# A helical minibinder against an Aeromicrobium DUF3800 protein

An arginine on a target helix stands at the middle of this site, with binder side chains gathered around it. The target is a DUF3800 domain-containing protein from Aeromicrobium, and the binder is a 94-residue minibinder.

Target sequence: MTGELHAWIDESIHAQGPTPGFYLLAAAISDPTSAESIRESLRRLVPRPRRRLHWNSEDHRTRYEIVDVIASTSLTHVIVLAEVEARRQERARRKCLQRLLFELDQRGVTRAWIESRQAAQDRRDQEMVASLHGSGAISPGFTVTFAKPLDDPMLWIPDAVAGMTLAALRDDNHAWLDQLNGAYELIRL

Starting binder: DDDEDRRAARKIRRLLKILEKQLRRKAKRLADVFRRNRRRRRRRGGGGSEAGRRRARRRRLENAEALREYFRLLRLARLLRKLLRQFENGSRRQ

The two are predicted to dock like this:
């Protein structure tokens, strides 16, 4: 029985109006032996004709079902957020991702998947990861790769957790995040 | 028989409340441990020595083991919830 932990990462950005918004990265951490059972539970929730769950697109009934799956499975989360000044999203991402990867490495995570973006953006992320390896800021055995939500339902989890977090921060609605029973850490930069 | 199911369901519900409290406390303590370890590493400058690297590696292994234990308790809670639903569905039969 291997002892490694795996993580899945997604971003969320909320920068509307005159006030600074938030840049947020969420990671879901799991024992890999549980991952396929979790994927199957999430696939059962997908409304036809859609092919994935996406928190912002789901009604309240589906959101509660998503949260119930997440809260009842072997998952814990790390959420890193920063206030974002207008149009400085890549700078905020760099700060949040650096911190998040350090936090995952400290927890013994050995593999992480980030939701893939455009090729130039993914290459920037790869260069940052290589720099973190070169400086020793993350362990040599900690690997980071990219994946798409249509290929891996585990990426739907950090998407949902980001949505739960924004509901608490922006709307003072803690109903979903509270169902996680403290199985998360929120880090403000 | 319905009475026995209701009694069993109440016992399982009490166990779940205790376990869920313990899970919340353990999750909070894990977060505190990670926060405290971050402060120690920053003060020492990141462990450039061989001994520092060994200590960091040991801490990561210990943290992973603590998370795996936490996951074991979560799986137990899931099992108890499934069992509770079986007794509650049985007691609703008329």
């Amino acid at each position: 029985m291997t002892g490694e932990l795996h993580a899945w990462i997604d971003e969320s950005i909320h920068a509307q109006g005159p006030t600074p918004g938030f840049y947020l990265l969420a990671a879901a951490i799991s024992d890999p032996t549980s991952a396929e059972s979790i994927r199957e539970s999430l696939r059962r929730l997908v409304p036809r004709p859609r092919r994935r769950l996406h928190w912002n697109s789901e009604d309240h009934r589906t959101r509660y079902e998503i949260v119930d799956v997440i809260a009842s499975t072997s998952l814990t989360h790390v959420i890193v957020l920063a206030e974002v000044e207008a149009r400085r999203q890549e700078r905020a991402r760099r700060k949040c991702l650096q911190r998040l990867l350090f936090e995952l490495d400290q927890r013994g995570v050995t593999r992480a998947w980030i939701e893939s973006r455009q090729a130039a953006q993914d290459r920037r992320d790869q260069e940052m990861v290589a720099s973190l390896h070169g400086s020793g800021a993350i362990s040599p055995g900690f690997t980071v790769t990219f994946a798409k939500p249509l290929d891996d339902p585990m990426l739907w989890i950090p998407d949902a957790v980001a949505g739960m977090t924004l509901a608490a921060l922006r709307d003072d609605n803690h109903a979903w995040l509270d169902q996680l029973n403290g199985a998360y850490e929120l880090i403000r930069l | 028989d319905d009475d026995e199911d209701r009694r069993a369901a109440r016992k399982i519900r009490r166990l779940l409340k205790i376990l869920e409290k313990q899970l919340r406390r353990k999750a909070k303590r894990l977060a505190d441990v990670f926060r405290r370890n971050r402060r120690r590493r920053r003060r020492r400058g990141g462990g450039g020595s061989e001994a520092g690297r060994r200590r960091a590696r040991r801490r990561r292994l210990e943290n992973a083991e603590a998370l795996r234990e936490y996951f074991r308790l979560l799986r137990l809670a899931r099992l108890l919830r499934k069992l509770l639903r079986q007794f509650e569905n049985g007691s609703r039969r008329q």

Every structure and binding effect described here is computed rather than measured.

The arginine is target R107, touched by binder F34 from helix 1 and by N63 and L67 from helix 2. Farther along helix 2, binder F71 lies against target L5, I29 and L75. Each step makes substitutions in the baseline, the best design so far.

## Helix 2 and the target's L5 patch

Modeling suggests that with E65Q the binder retains its affinity. Neither side chain makes steady contact with the target, so the charge here seems to matter little. The baseline stands.

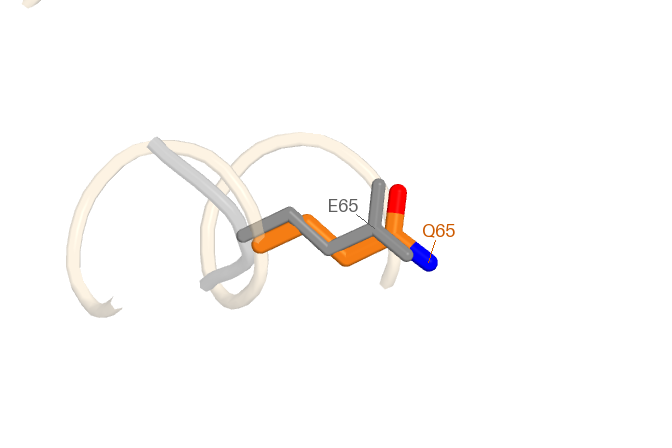
E65Q, with the old side chain gray and the new one orange; target residues, blue in these close-ups, are too distant to appear. In every panel, a dashed line is a polar contact in that particular model; the discussion ignores those that don't recur across predictions.

R68E + R78E is predicted to be a much weaker binder and is dropped. In the baseline, R68 hydrogen-bonds to the backbone of target G3, and R78 to that of S72. The variant has no reliable pose. Glutamate cannot donate those bonds, a plausible cause, but the two substitutions cannot be separated.

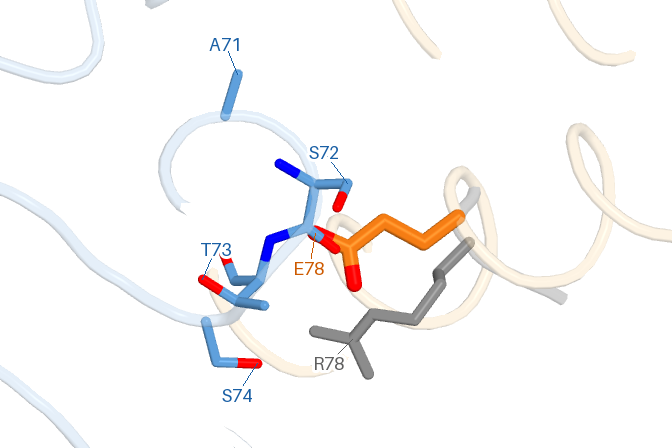
R78E laid onto the earlier pose, beside target A71, S72, T73 and S74.

With L67I, the modelled hold on the target is far firmer. Isoleucine packs against target L5 and R107 just as leucine does, while binder A27 gains contact with target G182 and A183, and binder F71 with D31. Perhaps the β-branched shape seats the helices better, though the contacts hardly explain so large a gain. L67I enters the baseline.

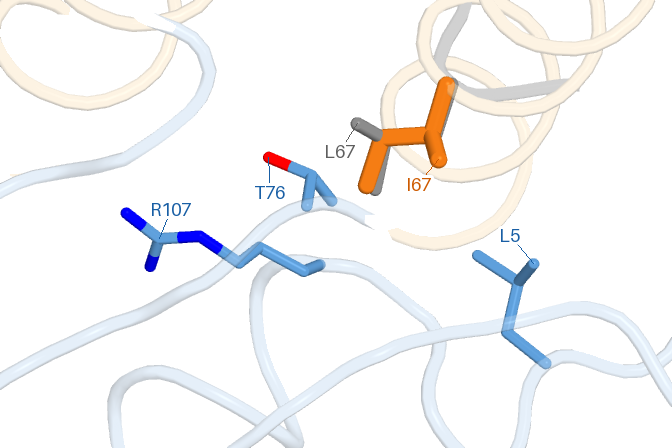
L67I with target L5, T76 and R107.

The L61E variant's engagement likely remains steady. Neither residue holds a target contact, which probably explains why even a new charge goes unnoticed. It is not kept.

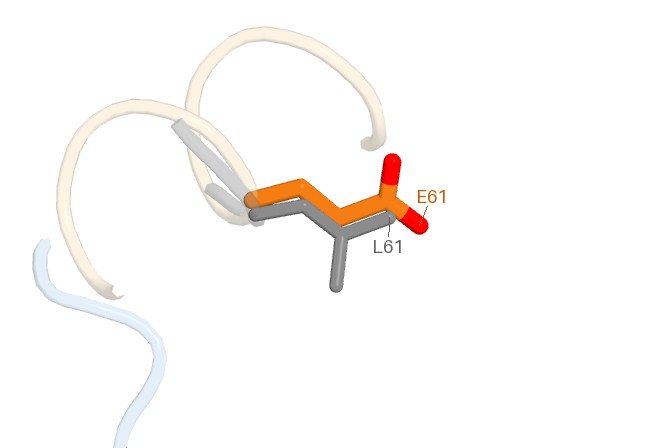
L61E, with no target residue close enough to draw.

When you put in L74Q, predicted affinity holds. The leucine only grazes target A71 and T73 through L75, whereas glutamine hydrogen-bonds to the L75 backbone. Binder F71 gains a backbone hydrogen bond to target S74 but leaves L5, and A27 loses its new contacts. Gains and losses may cancel, and the baseline stays.

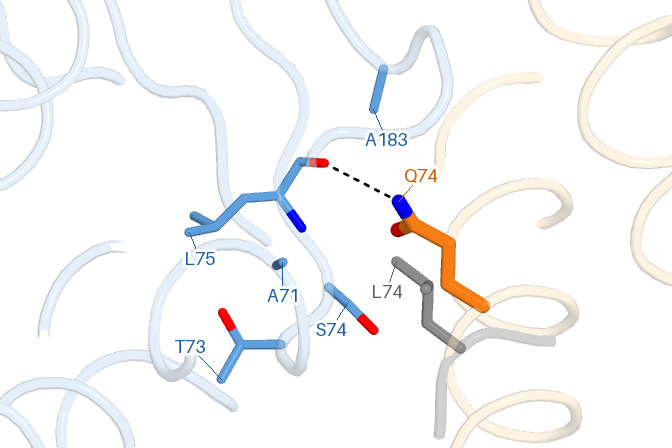
L74Q among target A71, T73, S74, L75 and A183.

The calculations indicate that G45A + R68F strongly disfavors complex formation. No dependable pose emerges, and the pair is discarded. Binder G45 is a loop residue with no steady target contact, while phenylalanine cannot reproduce R68's hydrogen bond to target G3. Both pairs that replace R68 fare badly, which casts suspicion on it, although stiffening the loop could also contribute.

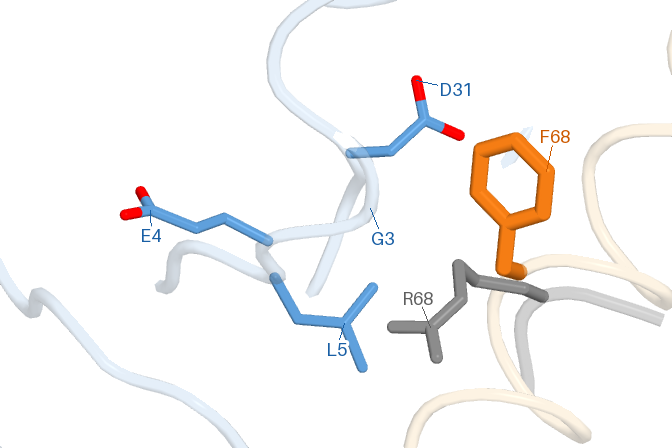
R68F laid onto the earlier pose, near target G3, E4, L5 and D31.

## Helix 1 and the F102 flank

Modeling suggests that E20Q + R42Y leaves affinity about where it is. Binder position 20 has no steady partner either way. Y42 packs against target F102, which R42 does not, but this aromatic contact brings no evident benefit. Neither is kept.

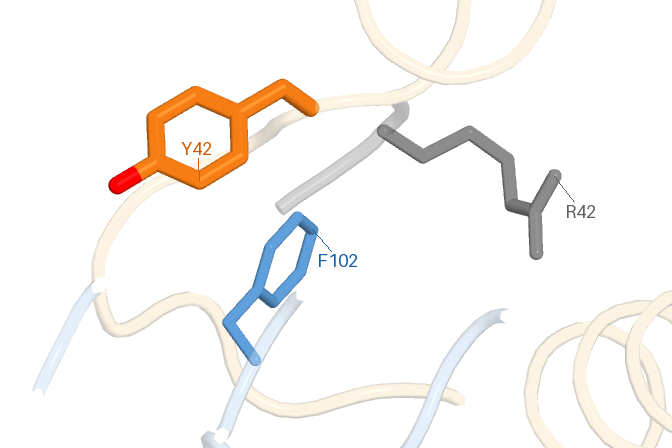
R42Y beside target F102, with the old binder laid onto the new pose.

E20Q alone is predicted to be an equally effective binder. Again neither side chain engages the target, so it is unlikely to have masked an effect of R42Y. The baseline is unchanged.

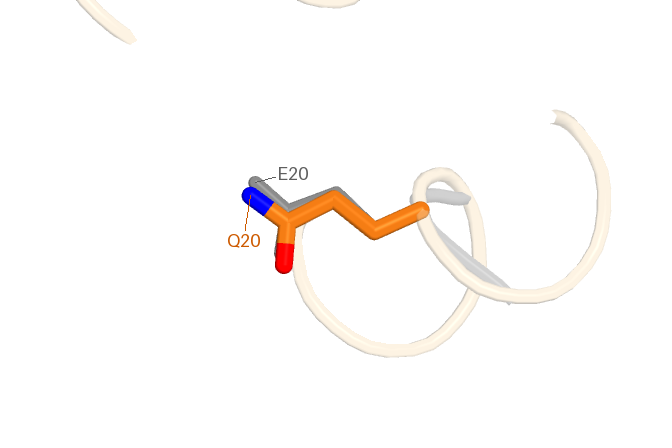
E20Q, with no target residue within drawing range.

## The S72–T76 stretch and its neighbors

With L74Q + R78G, the modelled hold is firmer. Q74 bonds to the target L75 backbone and packs on S74. R78 by now only brushes target S72 and T73, so glycine gives up little. Binder E20 and R24 gain hydrogen bonds to target N181 and F71 packs on I29, while A27's contacts and a salt bridge from binder R75 to target D31 disappear.

Since L74Q alone is neutral, R78G appears to make the difference, at least alongside Q74, perhaps because shedding bulk lets the binder settle. Both join the baseline.

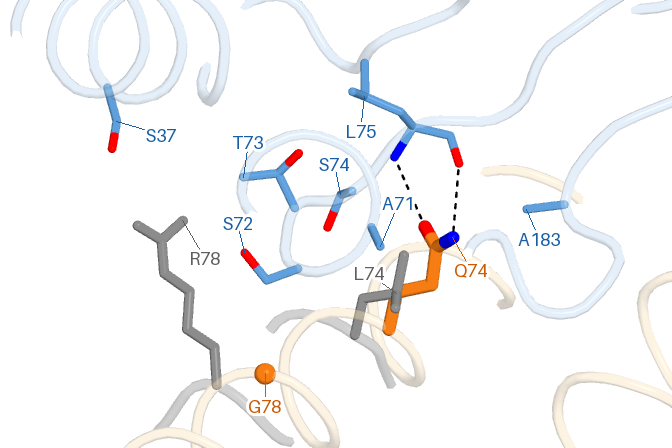
L74Q + R78G, with target S37, A71 through L75, and A183.

The F34A + F71I variant's engagement likely fades sharply, and it is set aside with no trustworthy pose. In the baseline, F34 packs on target Q106 and R107, and F71 covers L5, I29 through D31, and S74 through T76. Smaller side chains presumably leave these surfaces poorly filled, though neither substitution can be blamed individually.

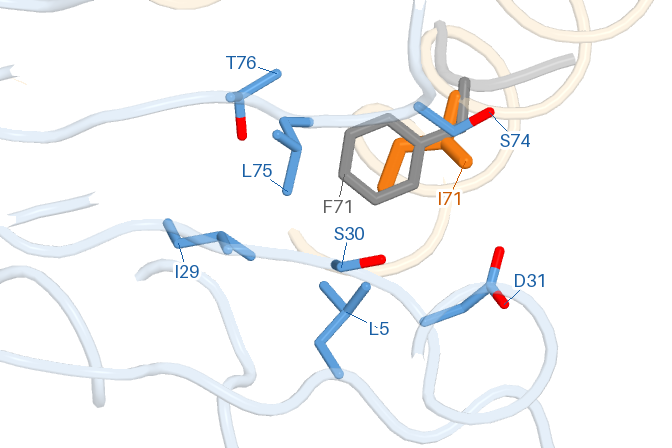
F71I with target L5, I29, S30, D31, S74, L75 and T76.

## The N181–E185 edge

When you introduce A31N + N37H, predicted affinity holds. Binder A31 scarcely reaches target E185, whereas N31 packs on it and hydrogen-bonds to the Y184 backbone. Position 37 only skims target Q106 either way. Binder R35 gains a salt bridge to E185, but E20 loses its hydrogen bond to N181 and F71 leaves I29. This looks like an even trade, and the baseline stays.

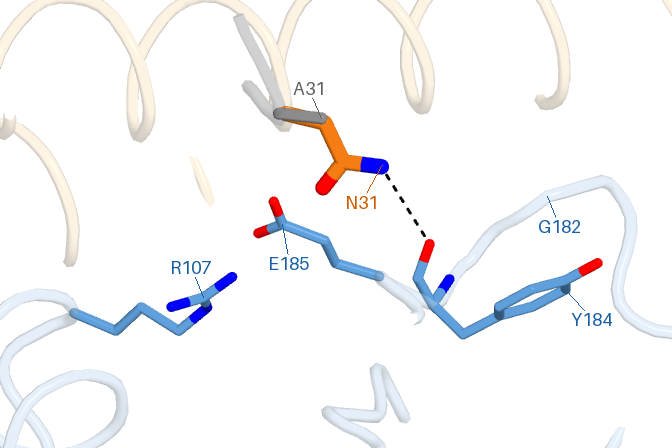
A31N with target R107, G182, Y184 and E185.

The calculations indicate that A31N + K82M is neutral toward complex formation. N31 repeats its contacts, the R35 salt bridge returns, and E20 again loses its bond. Position 82 has no steady partner as lysine or methionine. The extra polar contacts may only repay the cost of shedding water, and the pair is not kept.

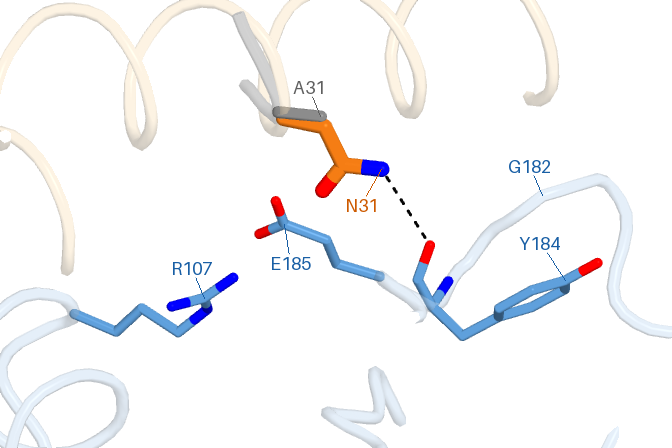
A31N, from A31N + K82M, near target R107, G182, Y184 and E185.

## Around the rim

Modeling suggests that E65Q, now on the baseline carrying Q74 and G78, again preserves affinity. The position still has no steady target contact, and glutamate stays.

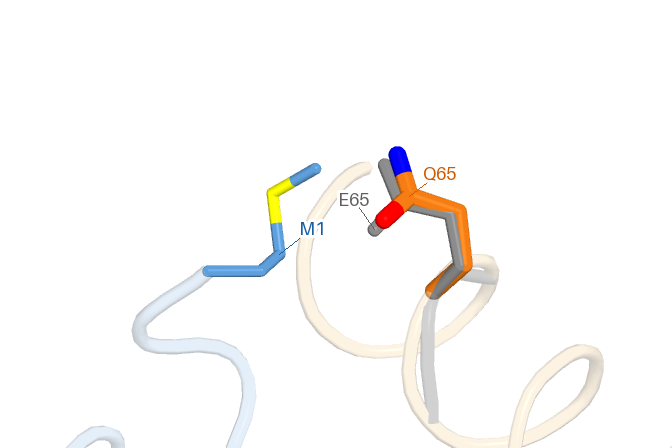
E65Q near target M1.

R81Y is predicted to be a far weaker binder and is dropped. Binder R81 makes only glancing contact with target A71 and S72, yet the variant has no convincing pose. A rigid ring might crowd this edge, or the charge may matter, but the contacts do not explain the loss.

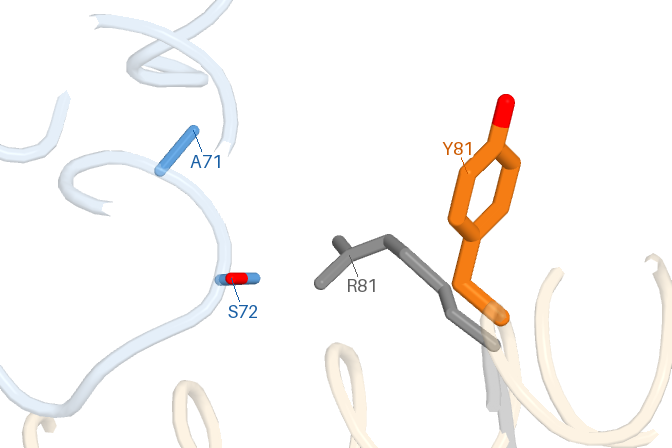
R81Y laid onto the earlier pose, beside target A71 and S72.

With E20Q on this baseline, the modelled hold is neither firmer nor looser. Both residues hydrogen-bond to target N181 through their own backbone, so the side chain probably matters little. E20 stays.

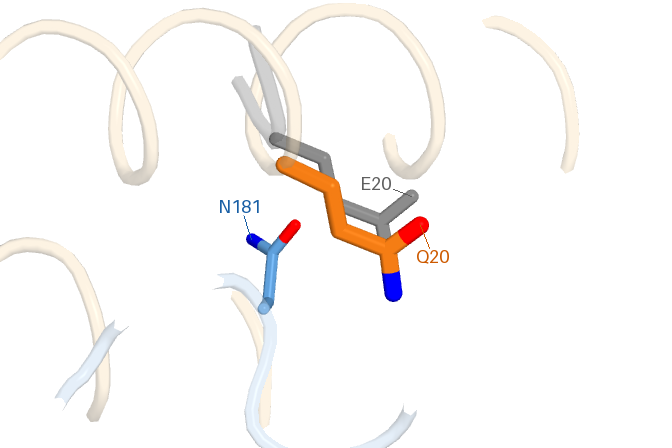
E20Q beside target N181.

## What the target wants

The best design carries L67I + L74Q + R78G. It is predicted to bind far better than the start, with a confidently modelled interface.

Best binder: DDDEDRRAARKIRRLLKILEKQLRRKAKRLADVFRRNRRRRRRRGGGGSEAGRRRARRRRLENAEAIREYFRLQRLAGLLRKLLRQFENGSRRQ

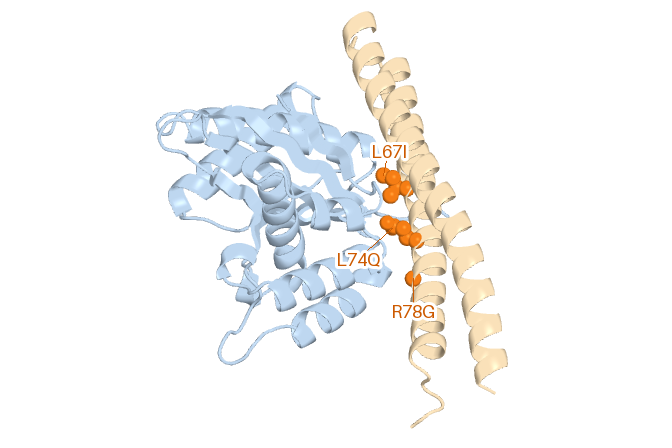
The whole complex, target pale blue and binder pale orange, with side chains that differ from the start as orange spheres.

The predictions favor a hydrophobic center, with isoleucine at binder 67 against target L5 and R107. They also support keeping the large aromatics F34 and F71, though these are only tested together. Toward the edge, they favor glutamine at 74, bonding to the target L75 backbone, paired with glycine at 78.

Polar binder residues surround this center. R68 reaches the backbone of target G3, N63 that of Q106, and R24 bonds to N181. R38 forms salt bridges with target E103 and E185, R60 with D105, and R85 with D68. Of these binder residues only R68 is varied, and never alone.

The predictions argue against shrinking both aromatics, reversing the charges at 68 and 78 together, pairing G45A with R68F, and placing tyrosine at 81. The substitutions tried at binder 20, 31, 37, 42, 61, 65 and 82 leave predicted affinity much the same, even when they add contacts.